# Interface swaps in a minibinder against a Halocynthiibacter oxidoreductase

Target, FMN-dependent NADH:quinone oxidoreductase (possibly one domain): MTTKVLRIDASARTQNSVSRDLADHAVSLIPDAEVTSRDIGQGLPHINETWVGATFTPPESRTEAQSEALALSDEILQEVQDADTIVISTPIYNFNIPSTLKAWIDQIGRAGVAFKYTENGPVGLLEDKRVVIALASGGTDIGSNVDFATDYLRFIFGFVGIKDVHFVLAKGDDNAEAHETLASLLGDRIAA

Starting minibinder, 63 residues: QSAYEQAKEMFYEIYMTMYPSKERLRRLWDFLRENFEGLAGMSSEELGDMSPAEFFRIMEEER

Modelled complex:
Amino acid sequence: MTTKVLRIDASARTQNSVSRDLADHAVSLIPDAEVTSRDIGQGLPHINETWVGATFTPPESRTEAQSEALALSDEILQEVQDADTIVISTPIYNFNIPSTLKAWIDQIGRAGVAFKYTENGPVGLLEDKRVVIALASGGTDIGSNVDFATDYLRFIFGFVGIKDVHFVLAKGDDNAEAHETLASLLGDRIAA
Amino acid sequence: QSAYEQAKEMFYEIYMTMYPSKERLRRLWDFLRENFEGLAGMSSEELGDMSPAEFFRIMEEER
């Protein structure tokens, strides 16, 4: 029984990153994991006018520049769609998600692929799956009125159809509680 | 300003917000039905199932 895991790392640090370390532990708990990794800590292209125009252009009519602009979005969407479980490591920067994680989200936000509009509002099109977010908050109180990251992440995943979203706080010194939470989240899948 | 250009502007306005009001969506769909023969007979469900690229394919052919 193979579990397809998509791992996203958003910390600007590649070493001594508490969020990356907690995500390492999370992935280690998933038996028979087939891991696809995307490290976005050093950035991703921002969506721009060419990108938006490309999403309006039928594939057969796209310019080379438009096709190139959407290639990353197509790849990222395929990674998300293929995954059974997504593990994200991310810090809080300036009370919010890193700009690079927002760029990743923007690459997913494709009308007709990730969501559609109906008379009753938008409907998410992506298949639901478990998302575990190893969050390094620094001094930001998660869930407080200065946390502009966690409610946004829960909302935007839900907007595209992914509702099974969980946050686990990564700490520098003592992650026993976080490890216990991860075992509970992944143990539920095992116990069921 | 042509029907094509008006539709393009309405698509930018709606699809860049990701959460348009029902009124703005209805106005777009009504405009498309009124101005593009390939869309004129489509229900709201049929229009909602189309991607922007599919709309533009029809709109380009009728431009």

The site on the target has two main parts: a largely helical stretch from V52 to E60, and a strand-and-loop segment from A111 to P122. Each presents an aromatic side chain, target F56 and Y117 respectively. All structures and binding effects described here are computed, not measured.

Each variant is built on the working design, the best so far, and its swaps are kept only if they improve on it. Residues belong to the binder unless assigned to the target; both chains have an F56.

## 1. Y15V and Y19L

For Y15V with Y19L, binding is expected to fall. Y15, in helix 1, lies against target F56, A111 and Y117, whereas valine reaches only the first. In the following loop, L19 gives up tyrosine's contact with target P122 and merely grazes target Y117 and F159. The smaller side chains probably leave the interface underfilled.

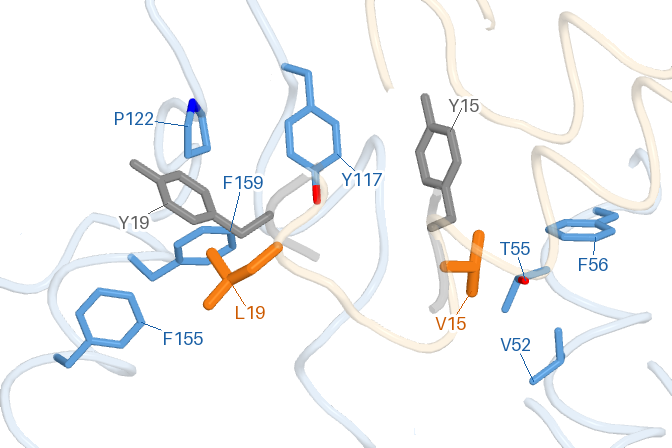
Y15V and Y19L near target F56, Y117, P122 and F159, with old side chains gray, new ones orange and target residues blue. Only one of the repeated predictions is pictured each time, with dashes for its possible hydrogen bonds; the description keeps to bonds found in a majority of the models.

## 2. F11Y and F56W

Following F11Y and F56W, the complex is predicted to be far less stable. Both original phenylalanines rest on target F56, and the variant has no reliable bound structure. This aromatic cluster may lack room for an added hydroxyl or a larger ring.

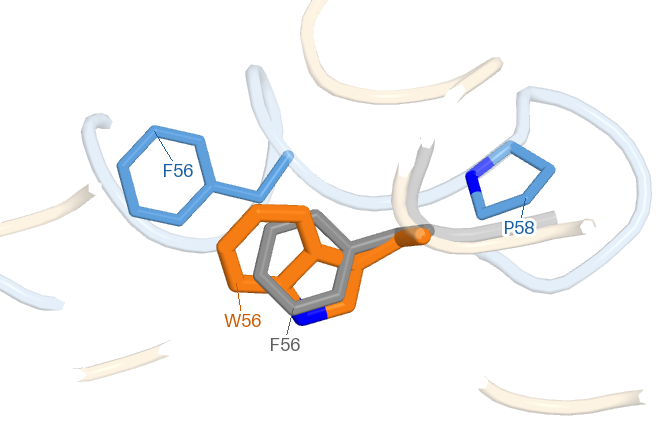
Binder F56W beside target F56 and P58.

## 3. L25F and P52G

There is reason to expect that L25F with P52G makes binding much weaker. L25 in helix 2 meets target Y117, while P52 in helix 4 meets target F56 and A111. The new contacts are uncertain, but phenylalanine could crowd the first spot, and glycine removes both surface and rigidity from the second.

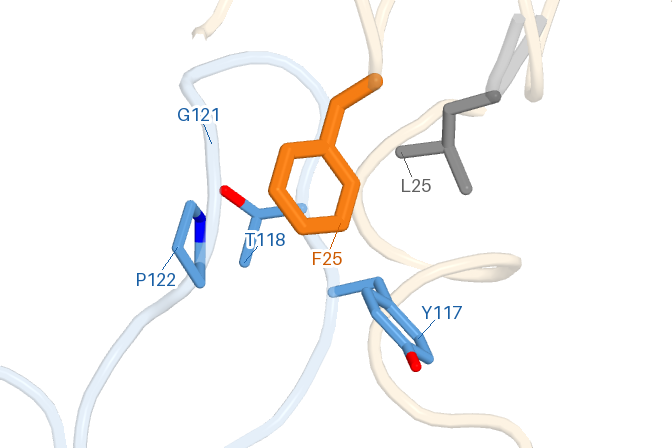
L25F with target Y117, T118, G121 and P122.

## 4. Y19P and W29F

For Y19P with W29F, the computed verdict is a loss. Y19 originally touches target P122, and W29 touches target T118. The variant cannot be placed with confidence, so reduced coverage of this target loop is only a plausible cause.

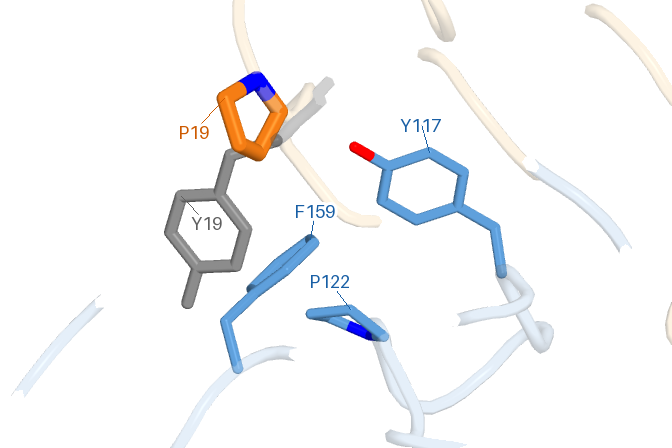
Y19P near target Y117, P122 and F159.

## 5. Y15W and A53M

The Y15W/A53M variant underperforms the working design in predicted binding. Y15 already fits among target F56, A111 and Y117, and A53 skims target residues T55 to P58. Either larger replacement might cause crowding, though no dependable structure shows it.

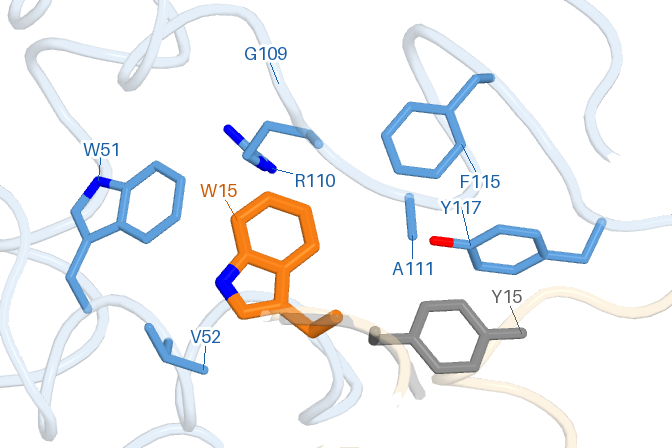
Y15W among target W51, V52, A111, F115 and Y117.

## 6. Y15L and L25I

With Y15L and L25I, binding is expected to drop. Both original residues lean on target Y117, and their replacements cannot be located reliably. Losing the ring at 15 or moving the branch point at 25 could disturb that packing.

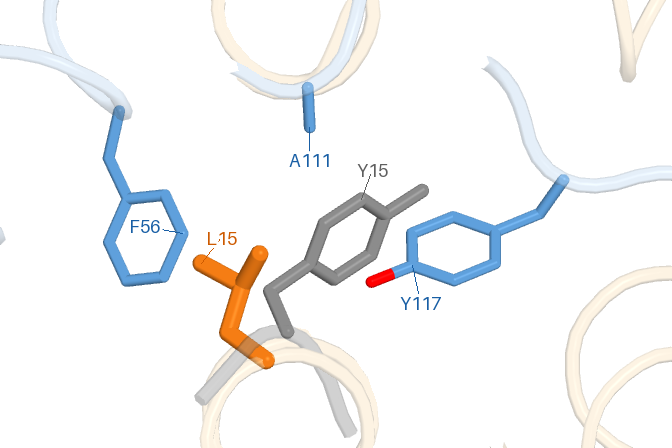
Y15L beside target F56, A111 and Y117.

## 7. P20D and D49E

After P20D and D49E, the modelled complex is about equally stable. E49 preserves the salt bridge to target K116, suggesting that either acid can reach it. D20 loses proline's contact with target Y117, while L25 gains one with target T118. These changes may offset each other, and neither swap is kept.

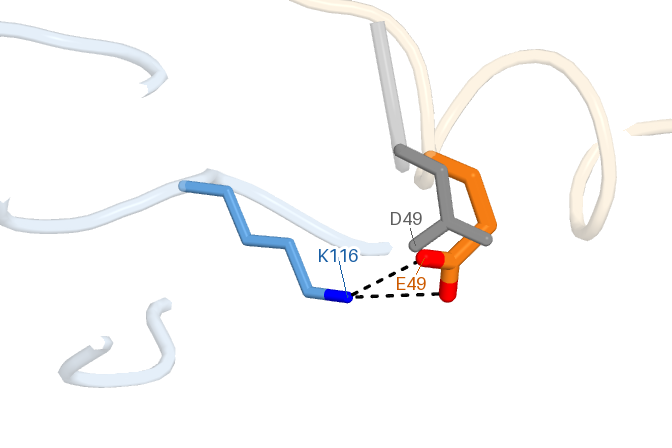
D49E opposite target K116.

## 8. L25A and F56L

L25A with F56L can be expected to weaken binding greatly. The swaps shrink the side chains that meet target Y117 and target F56, respectively. No credible binding arrangement emerges, perhaps because both halves of the interface lose nonpolar surface at once.

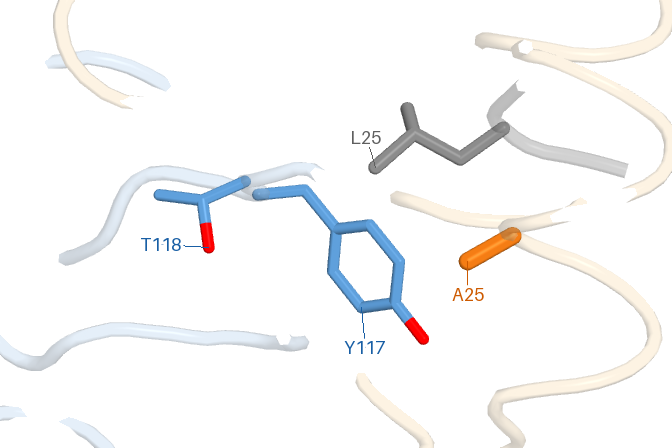
L25A next to target Y117 and T118.

## 9. F11W and S51N

The prediction for F11W with S51N is a loss. F11 sits against target F56, whereas S51 only brushes target A111 and G112. Tryptophan may be too bulky here, but the new geometry is unresolved and asparagine could also contribute.

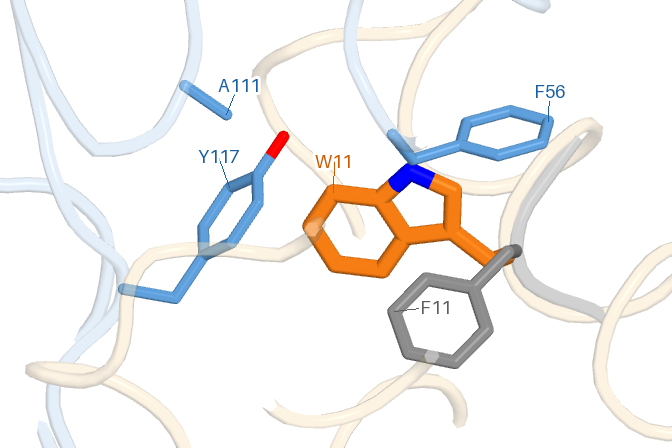
F11W with target F56, A111 and Y117.

## 10. M18Y and R57P

The M18Y/R57P variant trails the working design in modelled binding. M18 contacts target F115 and F159, and its backbone hydrogen-bonds to target Y117. R57 lies along target P58 and forms a salt bridge with target E60. The variant's placement is unclear, but proline cannot keep that bridge and may distort helix 4, while tyrosine is less adaptable than methionine.

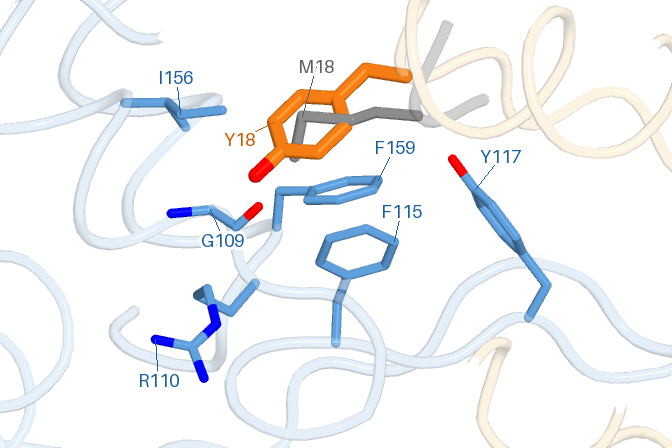
M18Y among target F115, Y117, I156 and F159.

## 11. Y15G and R57K

For Y15G with R57K, binding is expected to fall sharply. No trustworthy contacts are available for the variant. Lysine retains the charge that pairs with target E60, so removal of the Y15 ring from target F56, A111 and Y117 seems the likelier cause, though it is not isolated.

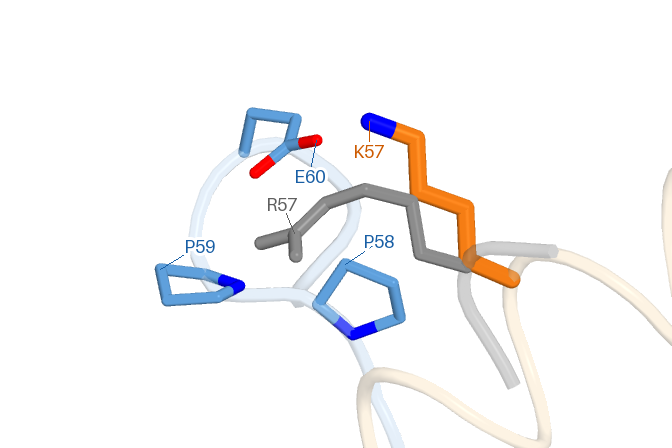
R57K near target P58, P59 and E60.

## 12. Y15F and E34R

Following Y15F and E34R, the complex is computed to be less stable. Phenylalanine keeps the ring that meets target F56, A111 and Y117, and E34 has no persistent target partner. The old contacts do not explain the loss, and the new ones are undetermined.

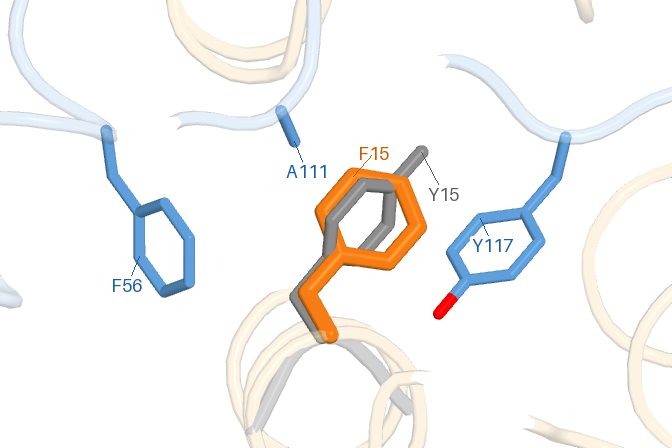
Y15F beside target F56, A111 and Y117.

## 13. Y15S and M18V

There is reason to expect much weaker binding from Y15S with M18V. Small, polar serine replaces a ring set against target Y117, and valine shortens the side chain that reaches target F115 and F159. Lost hydrophobic contact is a reasonable inference, although the variant finds no well-defined position.

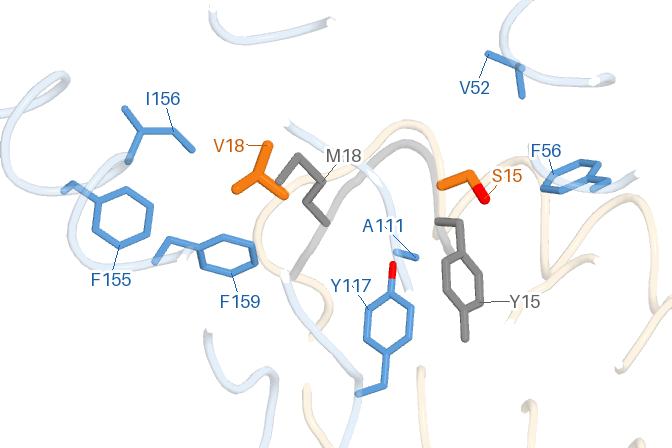
Y15S and M18V with target F56, A111, Y117 and F159.

## 14. G48W and D49W

For G48W with D49W, the predicted verdict is a large loss. G48 in helix 3 lightly touches target K116 and Y117, and D49 pairs with that lysine. The bound arrangement becomes doubtful, plausibly because two tryptophans add bulk while eliminating the salt bridge.

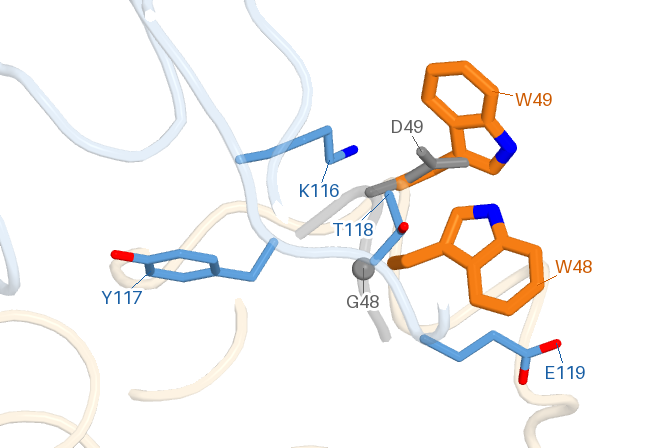
G48W and D49W along target K116 to E119.

## 15. Y15R and L25Y

The Y15R/L25Y variant falls far below the working design, still the starting sequence, in predicted binding. Both original side chains press on target Y117. Charge at 15 or a large ring at 25 may suit this surface poorly, though the new contacts cannot be assigned.

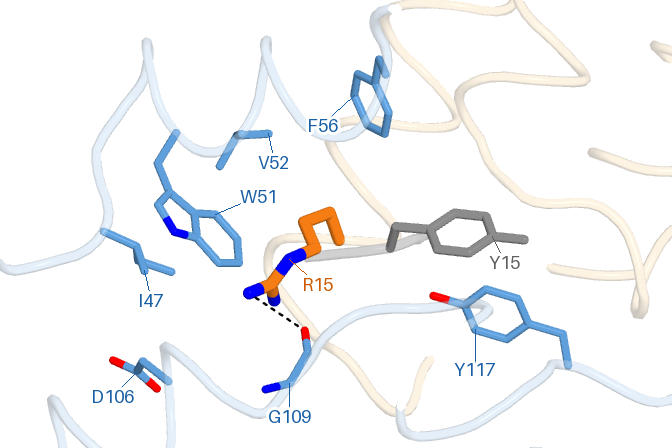
Y15R among target W51, V52, F56, D106 and Y117.

## 16. K8R and I14L

For K8R with I14L, binding is expected to rise. K8 has no lasting target contact, whereas R8 grazes target G53 and F56. L14 settles against target Y117, which isoleucine only brushes, perhaps because leucine branches farther from the backbone.

Elsewhere, L25 gains target T118, Y12 and Y15 lose target F56, and M18 loses target F115. The gain cannot be assigned to either swap alone, and both enter the working design.

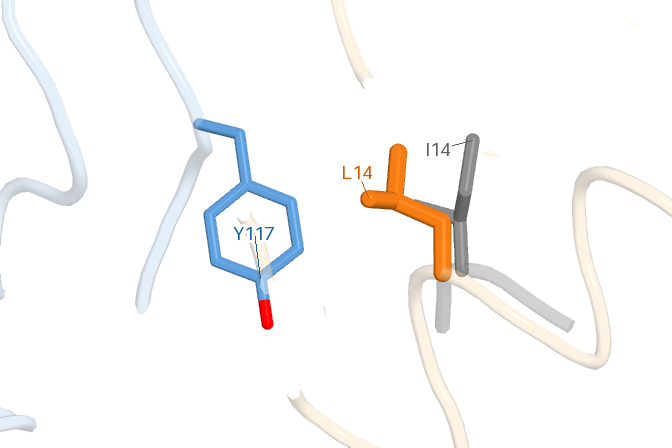
I14L beside target Y117.

## 17. K22P and L25I

Following K22P and L25I, the complex is predicted to be far more stable than the updated working design. P22 keeps lysine's contact with target N120 and adds target G121. I25 retains target Y117 and T118 and also reaches that glycine. P20 now meets target P122, and new hydrogen bonds join the L14 backbone to target Y117 and R26 to the backbone of target E119.

Proline may stiffen the start of helix 2 and help seat it against the target loop. L25I also appears in unfavorable variant 6, so its own contribution is unresolved. Both swaps are kept.

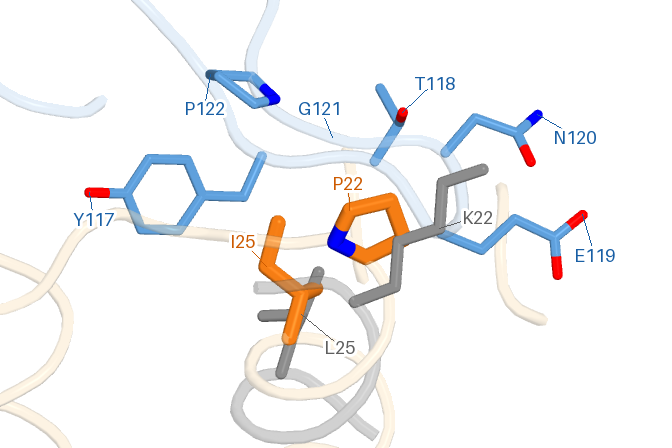
K22P and L25I along target Y117 to P122.

## The final design

Variant 17 is the best overall. It carries K8R, I14L, K22P and L25I, and is predicted to bind far better than the starting design, with a confidently modelled interface.

Final sequence: QSAYEQAREMFYELYMTMYPSPERIRRLWDFLRENFEGLAGMSSEELGDMSPAEFFRIMEEER

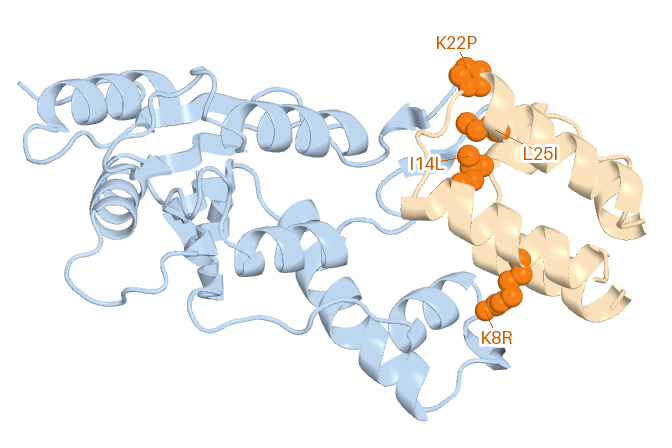
The final complex, with the target pale blue, the binder pale orange and side chains that differ from the start as orange spheres.

## What the target wants from a binder

The predictions favor close, mostly nonpolar packing around target Y117 and the loop after it. This comes from aliphatic L14 and I25, compact P20 and P22, and aromatic Y15 and W29. F11, P52 and binder F56 cover target F56, while Y12 and M16 cover target V52. Polar partners complete the interface: an acid at 49 for target K116, arginine at 57 for target E60, and hydrogen-bond donors at 26 and 44 for target E119.

Because every swap is paired, cautions about single positions are inferences. The predictions argue for keeping tyrosine at 15, phenylalanine at 11 and 56, and a medium-sized aliphatic residue at 25. They disfavor stripping side chains from the aromatic patches, adding much bulk at 48 or 53, and giving up either salt bridge.